# Reshaping a minibinder against a YukD-family protein

The surface this minibinder covered in its starting model had two parts: the exposed edge of a β-sheet and a helix lying beside it. The sheet edge offered backbone hydrogen bonds, while leucines, valines and an alanine formed a hydrophobic strip between the strand and the helix and on into the loop beyond. That surface belongs to a YukD-family type VII secretion protein from Ligilactobacillus.

The target sequence, which may be one domain of the protein: MDEQLIRIGLKYAGTVYDLQVSKKTTLKLLAEQLGPALAVVNVNLPAKFELHLLNKALTLDENVPLQAYPLGNGDQFEVSVRKENDDDK

The starting binder, 68 residues long: DEIVRRIERYFWEKGGKYYLLVIDYTDKAIHVILYVYIPKKNILAVNFYRYEGDRLVFKNIILIRLPQ

The predicted pose of the binder on its target:
Amino acid sequence: MDEQLIRIGLKYAGTVYDLQVSKKTTLKLLAEQLGPALAVVNVNLPAKFELHLLNKALTLDENVPLQAYPLGNGDQFEVSVRKENDDDK
Amino acid sequence: DEIVRRIERYFWEKGGKYYLLVIDYTDKAIHVILYVYIPKKNILAVNFYRYEGDRLVFKNIILIRLPQ
Repeated sequence: MDEQLIRIGLKYAGTVYDLQVSKKTTLKLLAEQLGPALAVVNVNLPAKFELHLLNKALTLDENVPLQAYPLGNGDQFEVSVRKENDDDK
Repeated sequence: DEIVRRIERYFWEKGGKYYLLVIDYTDKAIHVILYVYIPKKNILAVNFYRYEGDRLVFKNIILIRLPQ
């Protein structure tokens, strides 16, 4: 019932939003969906951004489902905007 | 226009109530976002679908707990 969803925090602009997302989602898909999802409640995310896991020494591949990692309720992600040119490589 | 009516009919026939329905046409696909407010939990459920081959394919859901 609730085992398909995890509760996470999304940190953006000094506020943490309480979300529930599917364990089967990826960070890439979530990033694409958060803009439309939050816009209706007057939270405007950047057009392009990444999600970074906070307070854990765990590197996530954005194309791998979250359920493949030891994530749980209460984990937090930060909205991060790339400003570097190293993603051209 | 006809695709919009099919999508609205689909959700009506499922007996669901929704707060907002957004249909976004792109060169690649038709994306459908269904917003459902759950007052007892103060949660906005954001349901994502893709319209393909005359059917809606569920893709994902995001739940947002609204401030009180």

Every structure and outcome here was computed by a prediction model, and none was measured. A script chose the swaps and made each mutant from the best design so far, the incumbent.

At the start, the binder's fifth strand ran along the target's sheet edge, with binder L63 and R65 making backbone hydrogen bonds to target Q20 and D18. The alternating residues, binder I62 and I64, pointed into the hydrophobic strip. Binder I33, Y35, V46, F48 and N60 met the target helix around Q33, P36 and A37.

## I62->R

Arginine at binder position 62 brought a predicted loss. The isoleucine, on the fifth strand, had nestled against target V21, L30 and Q33. The arginine lay against target L5 and Q20 instead, and the binder took up a different pose. Burying a charge among hydrophobic side chains is costly, which probably made the original arrangement less favorable. The starting design remained the incumbent.

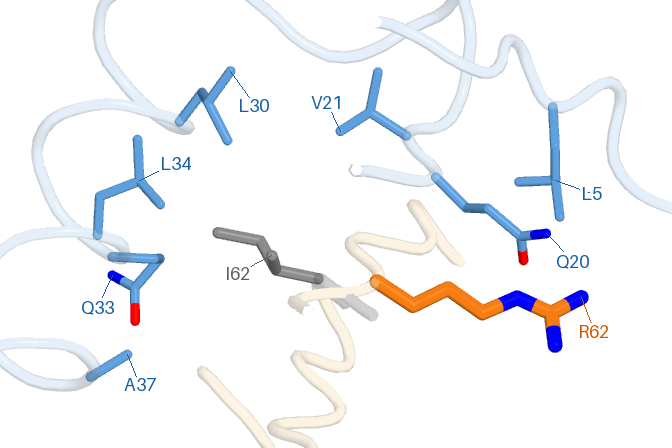
I62->R, with the old side chain in gray, the new one in orange, and target residues including L5, Q20, V21, L30 and Q33 in blue. Each close-up shows one of several predicted models, with close polar atoms joined by dashes; the text counts only contacts that most of the models share.

## V46->F

Predicted affinity fell when V46, on the binder's fourth strand, became phenylalanine. Both side chains rested on target A37, but with the ring present, binder I64 lost its contacts with target A37 and L38, while binder L20 picked up target V40. The larger residue may have acted as a wedge, holding the helix away from its other partners. The valine stayed.

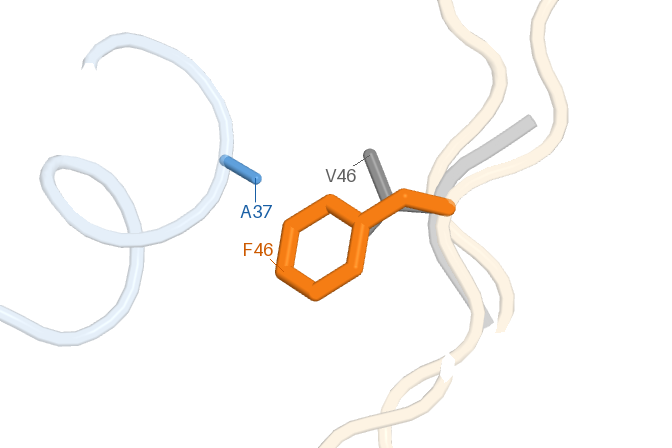
V46->F beside target A37.

## V46->F and L63->T

Combining V46->F with L63->T produced a large predicted loss. In the incumbent, binder V46 met target A37 and binder L63 lay across target L5 and Q20, but the mutant could not be placed reliably on the target. Since V46->F alone did less harm, the small, polar threonine probably added to the damage by covering less of the sheet edge, though it was never tried alone. Neither swap was kept.

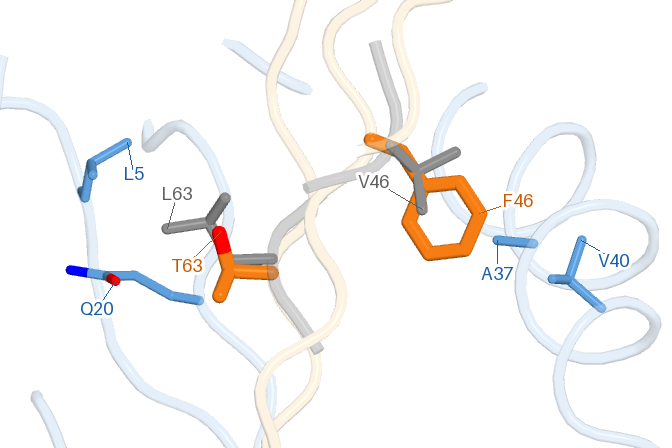
L63->T and V46->F with target L5, Q20, A37 and V40.

## R65->I and L66->A

The mutant carrying R65->I and L66->A scored far below the incumbent and was dropped. Binder R65, at the end of the fifth strand, had formed a salt bridge with target D18 as well as its backbone bond, and L66 in the following loop had touched target V41. No trustworthy pose emerged for the mutant. Isoleucine cannot pair with a charge and alanine has little reach, so either swap, or both, could have been responsible.

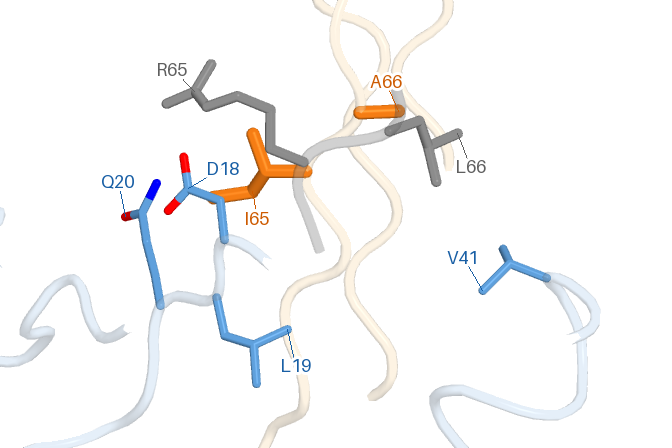
R65->I and L66->A, laid onto the earlier design's pose, with target D18, L19, Q20 and V41.

## I64->L

Predicted binding was essentially unchanged by I64->L on the fifth strand. The leucine kept the isoleucine's contacts with target L19 and L38 and traded A37 for V41, which binder L66 gave up. This stretch of the hydrophobic strip seemed able to accommodate either shape. With no gain, the incumbent kept its isoleucine.

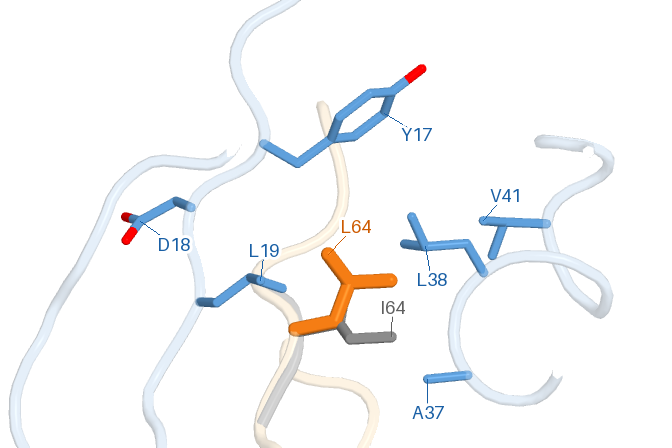
I64->L among target residues including L19, A37, L38 and V41.

## I62->H

Histidine in place of binder I62 was predicted to be severely damaging. Where the isoleucine had fitted against target V21, L30 and Q33, the mutant had no dependable placement from which to read contacts. Histidine is flat and polar, and was probably a poor match for a site lined with valine and leucine. Taken together with the arginine mutant, this suggested that position 62 needs a hydrophobic side chain, and the isoleucine remained.

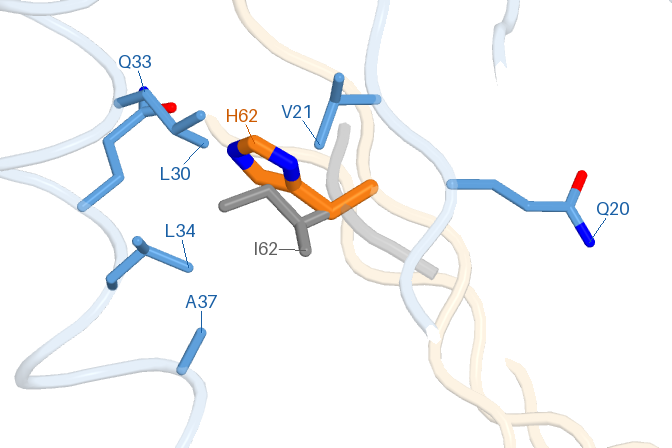
I62->H, laid onto the earlier design's pose, with target residues including V21, L30 and Q33.

## L44->V

Shortening L44 to valine on the binder's fourth strand was predicted to be tolerated. The leucine had only grazed target V40 and V41, and the valine still brushed V41. There was apparently little packing here to lose, and the incumbent stood.

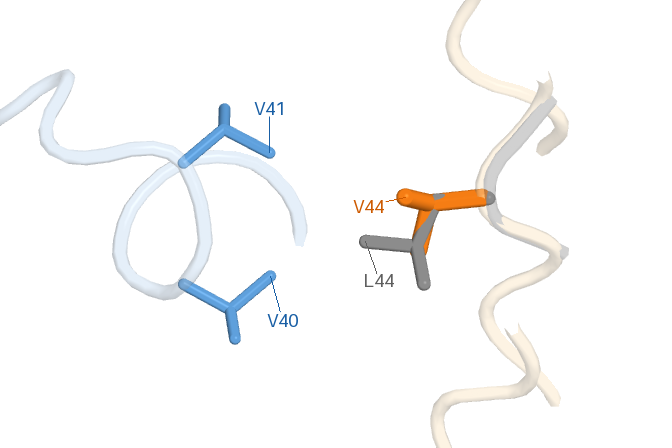
L44->V near target V40 and V41.

## I43->V

One position earlier on the same strand, I43->V left predicted affinity about where it was. The binder's isoleucine had made only glancing contact with target Q20, and the valine, one carbon smaller, had no consistent contact at all. So faint a touch seemed to contribute little. The swap was not adopted.

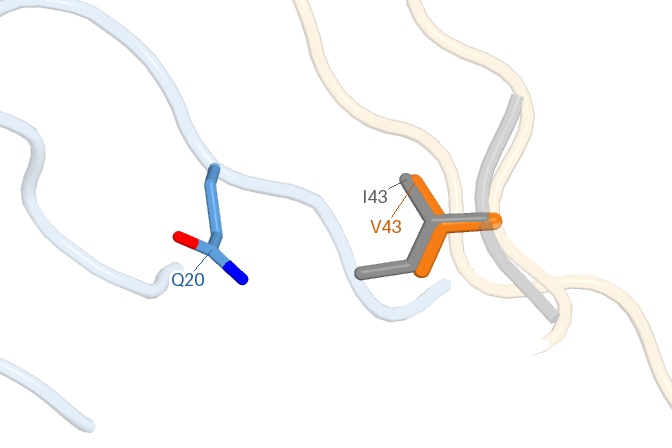
I43->V near target Q20.

## I43->L

The I43->L mutant scored roughly level with the incumbent. Leucine has the same size as isoleucine with its branch in a different place, and it skimmed target Q20 just as lightly. With three aliphatic residues faring alike, the exact shape at binder position 43 appeared unimportant, and the isoleucine stayed.

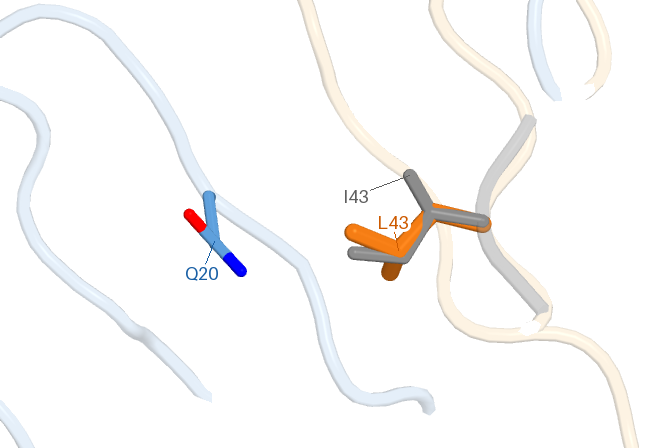
I43->L near target Q20.

## L20->Y

Replacing L20 with tyrosine on the binder's second strand gave neither a predicted gain nor a loss. The leucine had scarcely reached target V40, whereas the longer tyrosine settled against it. A fuller contact with this target loop was evidently not enough to improve the design, and the incumbent carried on with leucine.

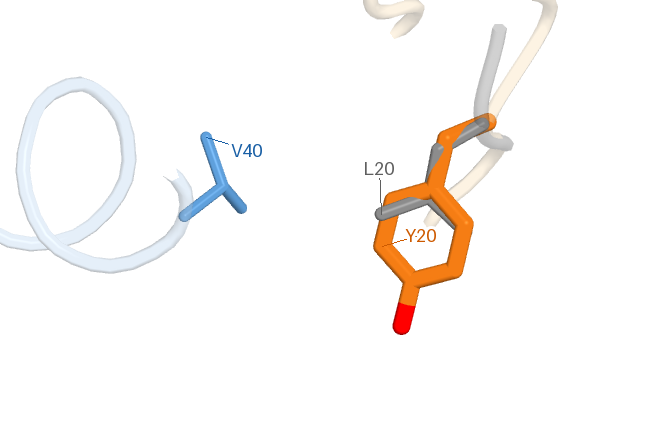
L20->Y beside target V40.

## I61->L

Predicted binding held steady with I61->L on the binder's fifth strand. The isoleucine had lightly brushed target L5, Q20, V21 and S22, and the leucine did the same for all but L5. Unlike its neighbor I62, this residue sat at the margin of the interface, which may be why a conservative swap passed unnoticed. It was not carried forward.

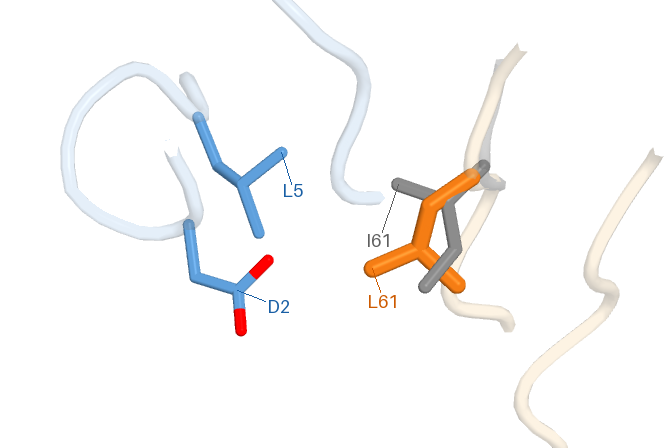
I61->L with target D2 and L5.

## L63->Y

Predicted affinity rose when binder L63 became tyrosine. Like the leucine, the tyrosine lay across target L5 and Q20 and kept the fifth strand's backbone hydrogen bond to Q20. Since the partners were the same, the contacts alone do not explain the gain. A broad ring may cover the sheet edge more fully, and tyrosine is well suited to β-strands. The idea of coverage would also fit the poor showing of the double mutant with the smaller threonine here. The Y63 mutant became the incumbent.

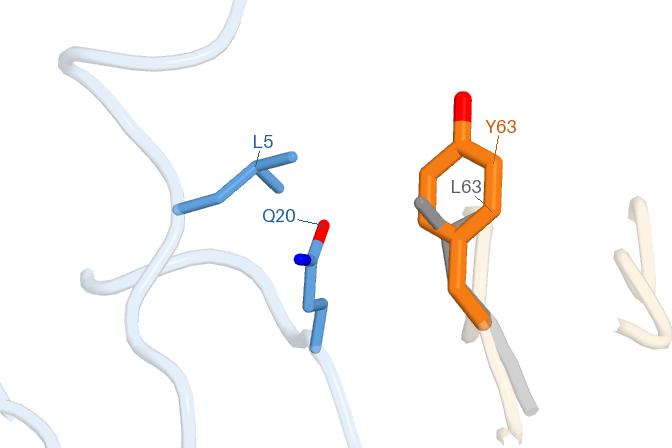
L63->Y against target L5 and Q20.

## R5->E

The charge reversal R5->E, on the binder's first strand, was predicted to be neutral. Neither the arginine nor the glutamate made lasting contact with the target, so the charge here probably lay too far from the interface to matter. The incumbent retained R5.

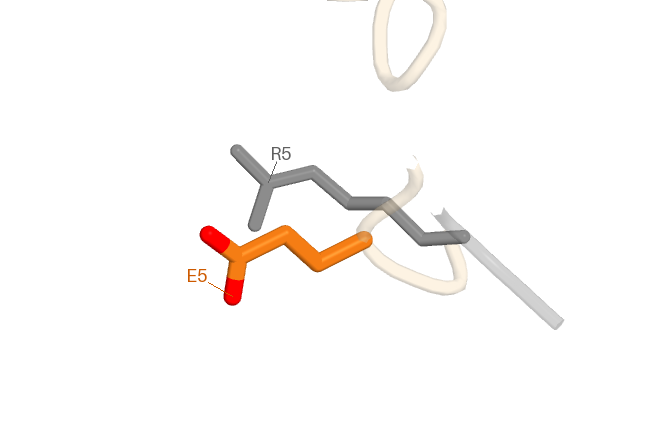
R5->E, with no target residue close enough to be drawn.

## P67->W

Predicted binding was reduced by P67->W, in the loop at the binder's C-terminus. In the incumbent the proline rested against target Y17, while the tryptophan found no stable partner. Proline often stacks well on aromatic rings, and it also restricts the backbone, so the swap may have cost both a contact and some order in the tail. The proline was kept.

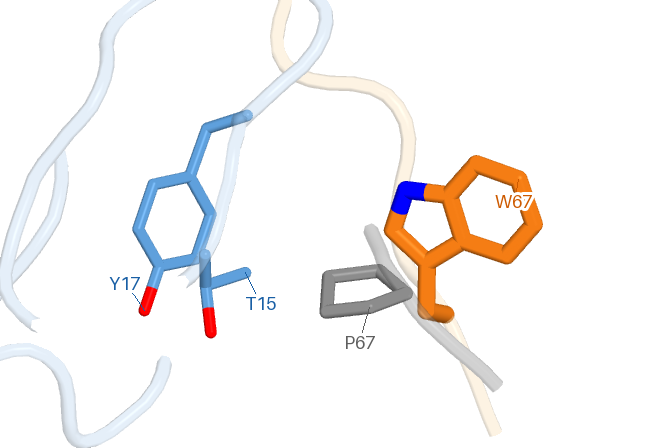
P67->W with target T15 and Y17.

## D1->S and D24->I

Together, D1->S and D24->I delivered a predicted gain. Position 1 is at the binder's N-terminus and position 24 on its second strand, and neither engaged the target before or after, so the contacts offer no explanation. Isoleucine favors β-strands much more than aspartate does and might have steadied the binder's sheet. Removing two negative charges could also have mattered. Neither swap was tried alone, and both passed into the new incumbent alongside Y63.

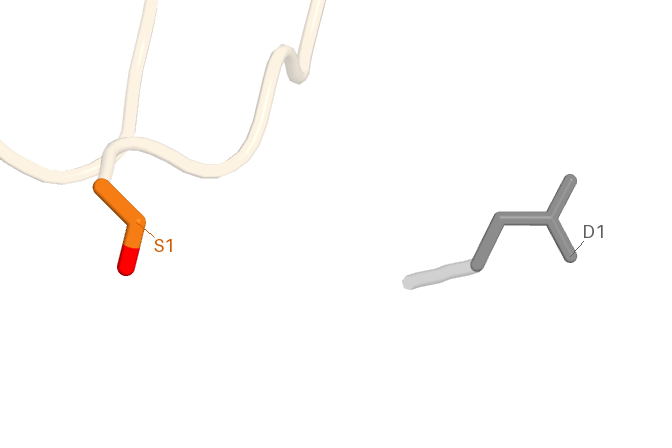
D1->S, with the old binder laid onto the new pose and no target residue close enough to be drawn.

## R55->D

With R55->D, the mutant scored about the same as the incumbent. This position lies early in the binder's fifth strand, ahead of the stretch that met the target, and neither side chain held a contact there. As at position 5, reversing a charge outside the interface seemed to make little difference, and the swap was set aside.

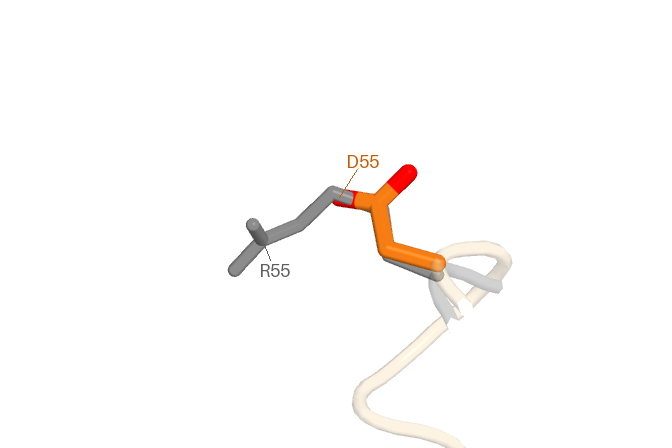
R55->D, with no target residue near enough to appear.

## F58->Y

Adding a hydroxyl to the binder's fifth strand through F58->Y was predicted to be advantageous. The phenylalanine had no regular contact with the target, but the tyrosine leaned on target L29 and formed a hydrogen bond to Q33. Binder I62 lost its own contact with Q33 along the way. Tyrosine offers a ring for a leucine and a polar tip for a glutamine, a combination that probably extended the binder's hold along the helix. This mutant took over as the incumbent.

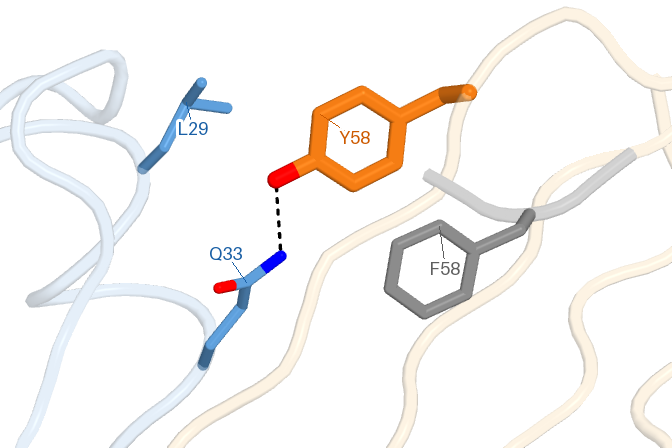
F58->Y, with the old binder laid onto the new pose, beside target L29 and Q33.

## F48->G and R65->K

Predicted affinity fell steeply for the pair F48->G and R65->K. Binder F48, on the fourth strand, had pressed against target Q33, and glycine left nothing to take its place. The lysine kept the backbone bond to target D18 and also lay against that residue. Elsewhere, binder Y35 lost its hydrogen bond to the backbone of target P36 and binder I64 lost target A37, while binder I62 regained Q33.

The losses clustered on the target helix, which hints at the glycine, a residue that both leaves a gap and tends to weaken β-sheets. The swaps were not separated, however, so the lysine cannot be cleared. Both were discarded.

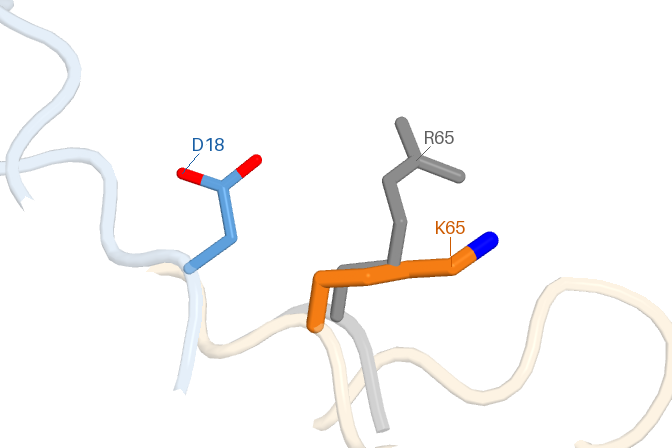
R65->K beside target D18.

## Y35->L

Swapping Y35 for leucine on the binder's third strand caused a large predicted loss. The tyrosine had covered target P36 and V40 and made a hydrogen bond to the backbone of P36. Leucine, shorter and without a hydroxyl, kept only V40. Binder I64 also lost target A37, and new contacts from binder L20 to target V40 and from binder I62 to target Q33 did not compensate. The tyrosine probably helped pin this end of the helix against the binder's sheet, and it stayed in the incumbent.

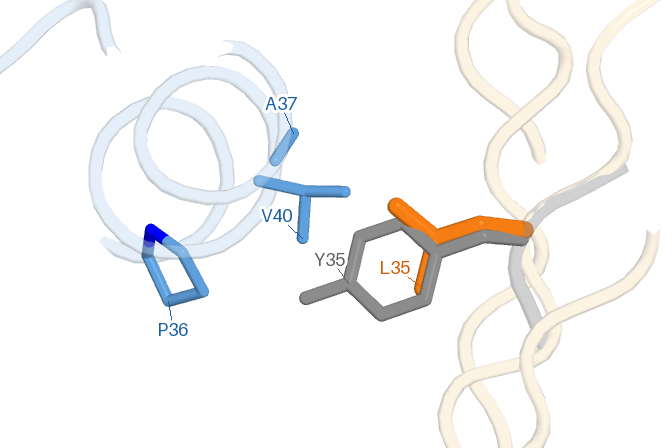
Y35->L with target P36, A37 and V40.

## The final design

The best design overall was the incumbent established by F58->Y. It carried D1->S, D24->I, F58->Y and L63->Y, scored far above the starting binder, and had a confidently predicted interface.

Its sequence: SEIVRRIERYFWEKGGKYYLLVIIYTDKAIHVILYVYIPKKNILAVNFYRYEGDRLVYKNIIYIRLPQ

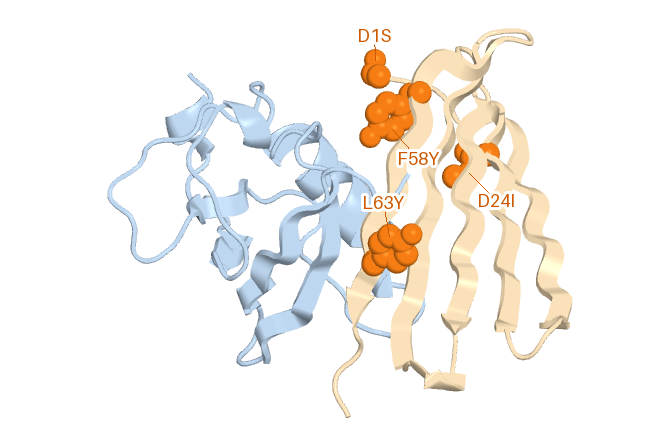
The whole final complex, with the target in pale blue, the binder in pale orange, and the side chains that differ from the start as orange spheres.

## What this target wants from a binder

The predictions favored a binder strand paired with the target's sheet edge, with backbone bonds from binder positions 63 and 65 to target Q20 and D18. Into the hydrophobic strip they favored aliphatic side chains: isoleucine at 62 against target V21 and L30, and isoleucine or leucine at 64 against L19 and L38. On the strand's other face, tyrosine at 63 did better than leucine over target L5 and Q20. The best design also retained R65, with L66 on target V41 and P67 on target Y17.

Along the target helix, the models preferred side chains that could both pack and hydrogen bond, namely binder Y35 at target P36 and binder Y58 at target L29 and Q33. Binder F48 and N60 also met Q33, and a compact valine at 46 suited the space opposite target A37.

The predictions argued against charged or polar residues at binder position 62, a bulky ring at 46, leucine at 35 and tryptophan at 67. They strongly disfavored the pairs V46->F with L63->T, R65->I with L66->A, and F48->G with R65->K. Hydrophobic swaps at the rim and charge reversals outside the interface changed little, although the joint gain from D1->S and D24->I suggested that positions away from the target can still matter.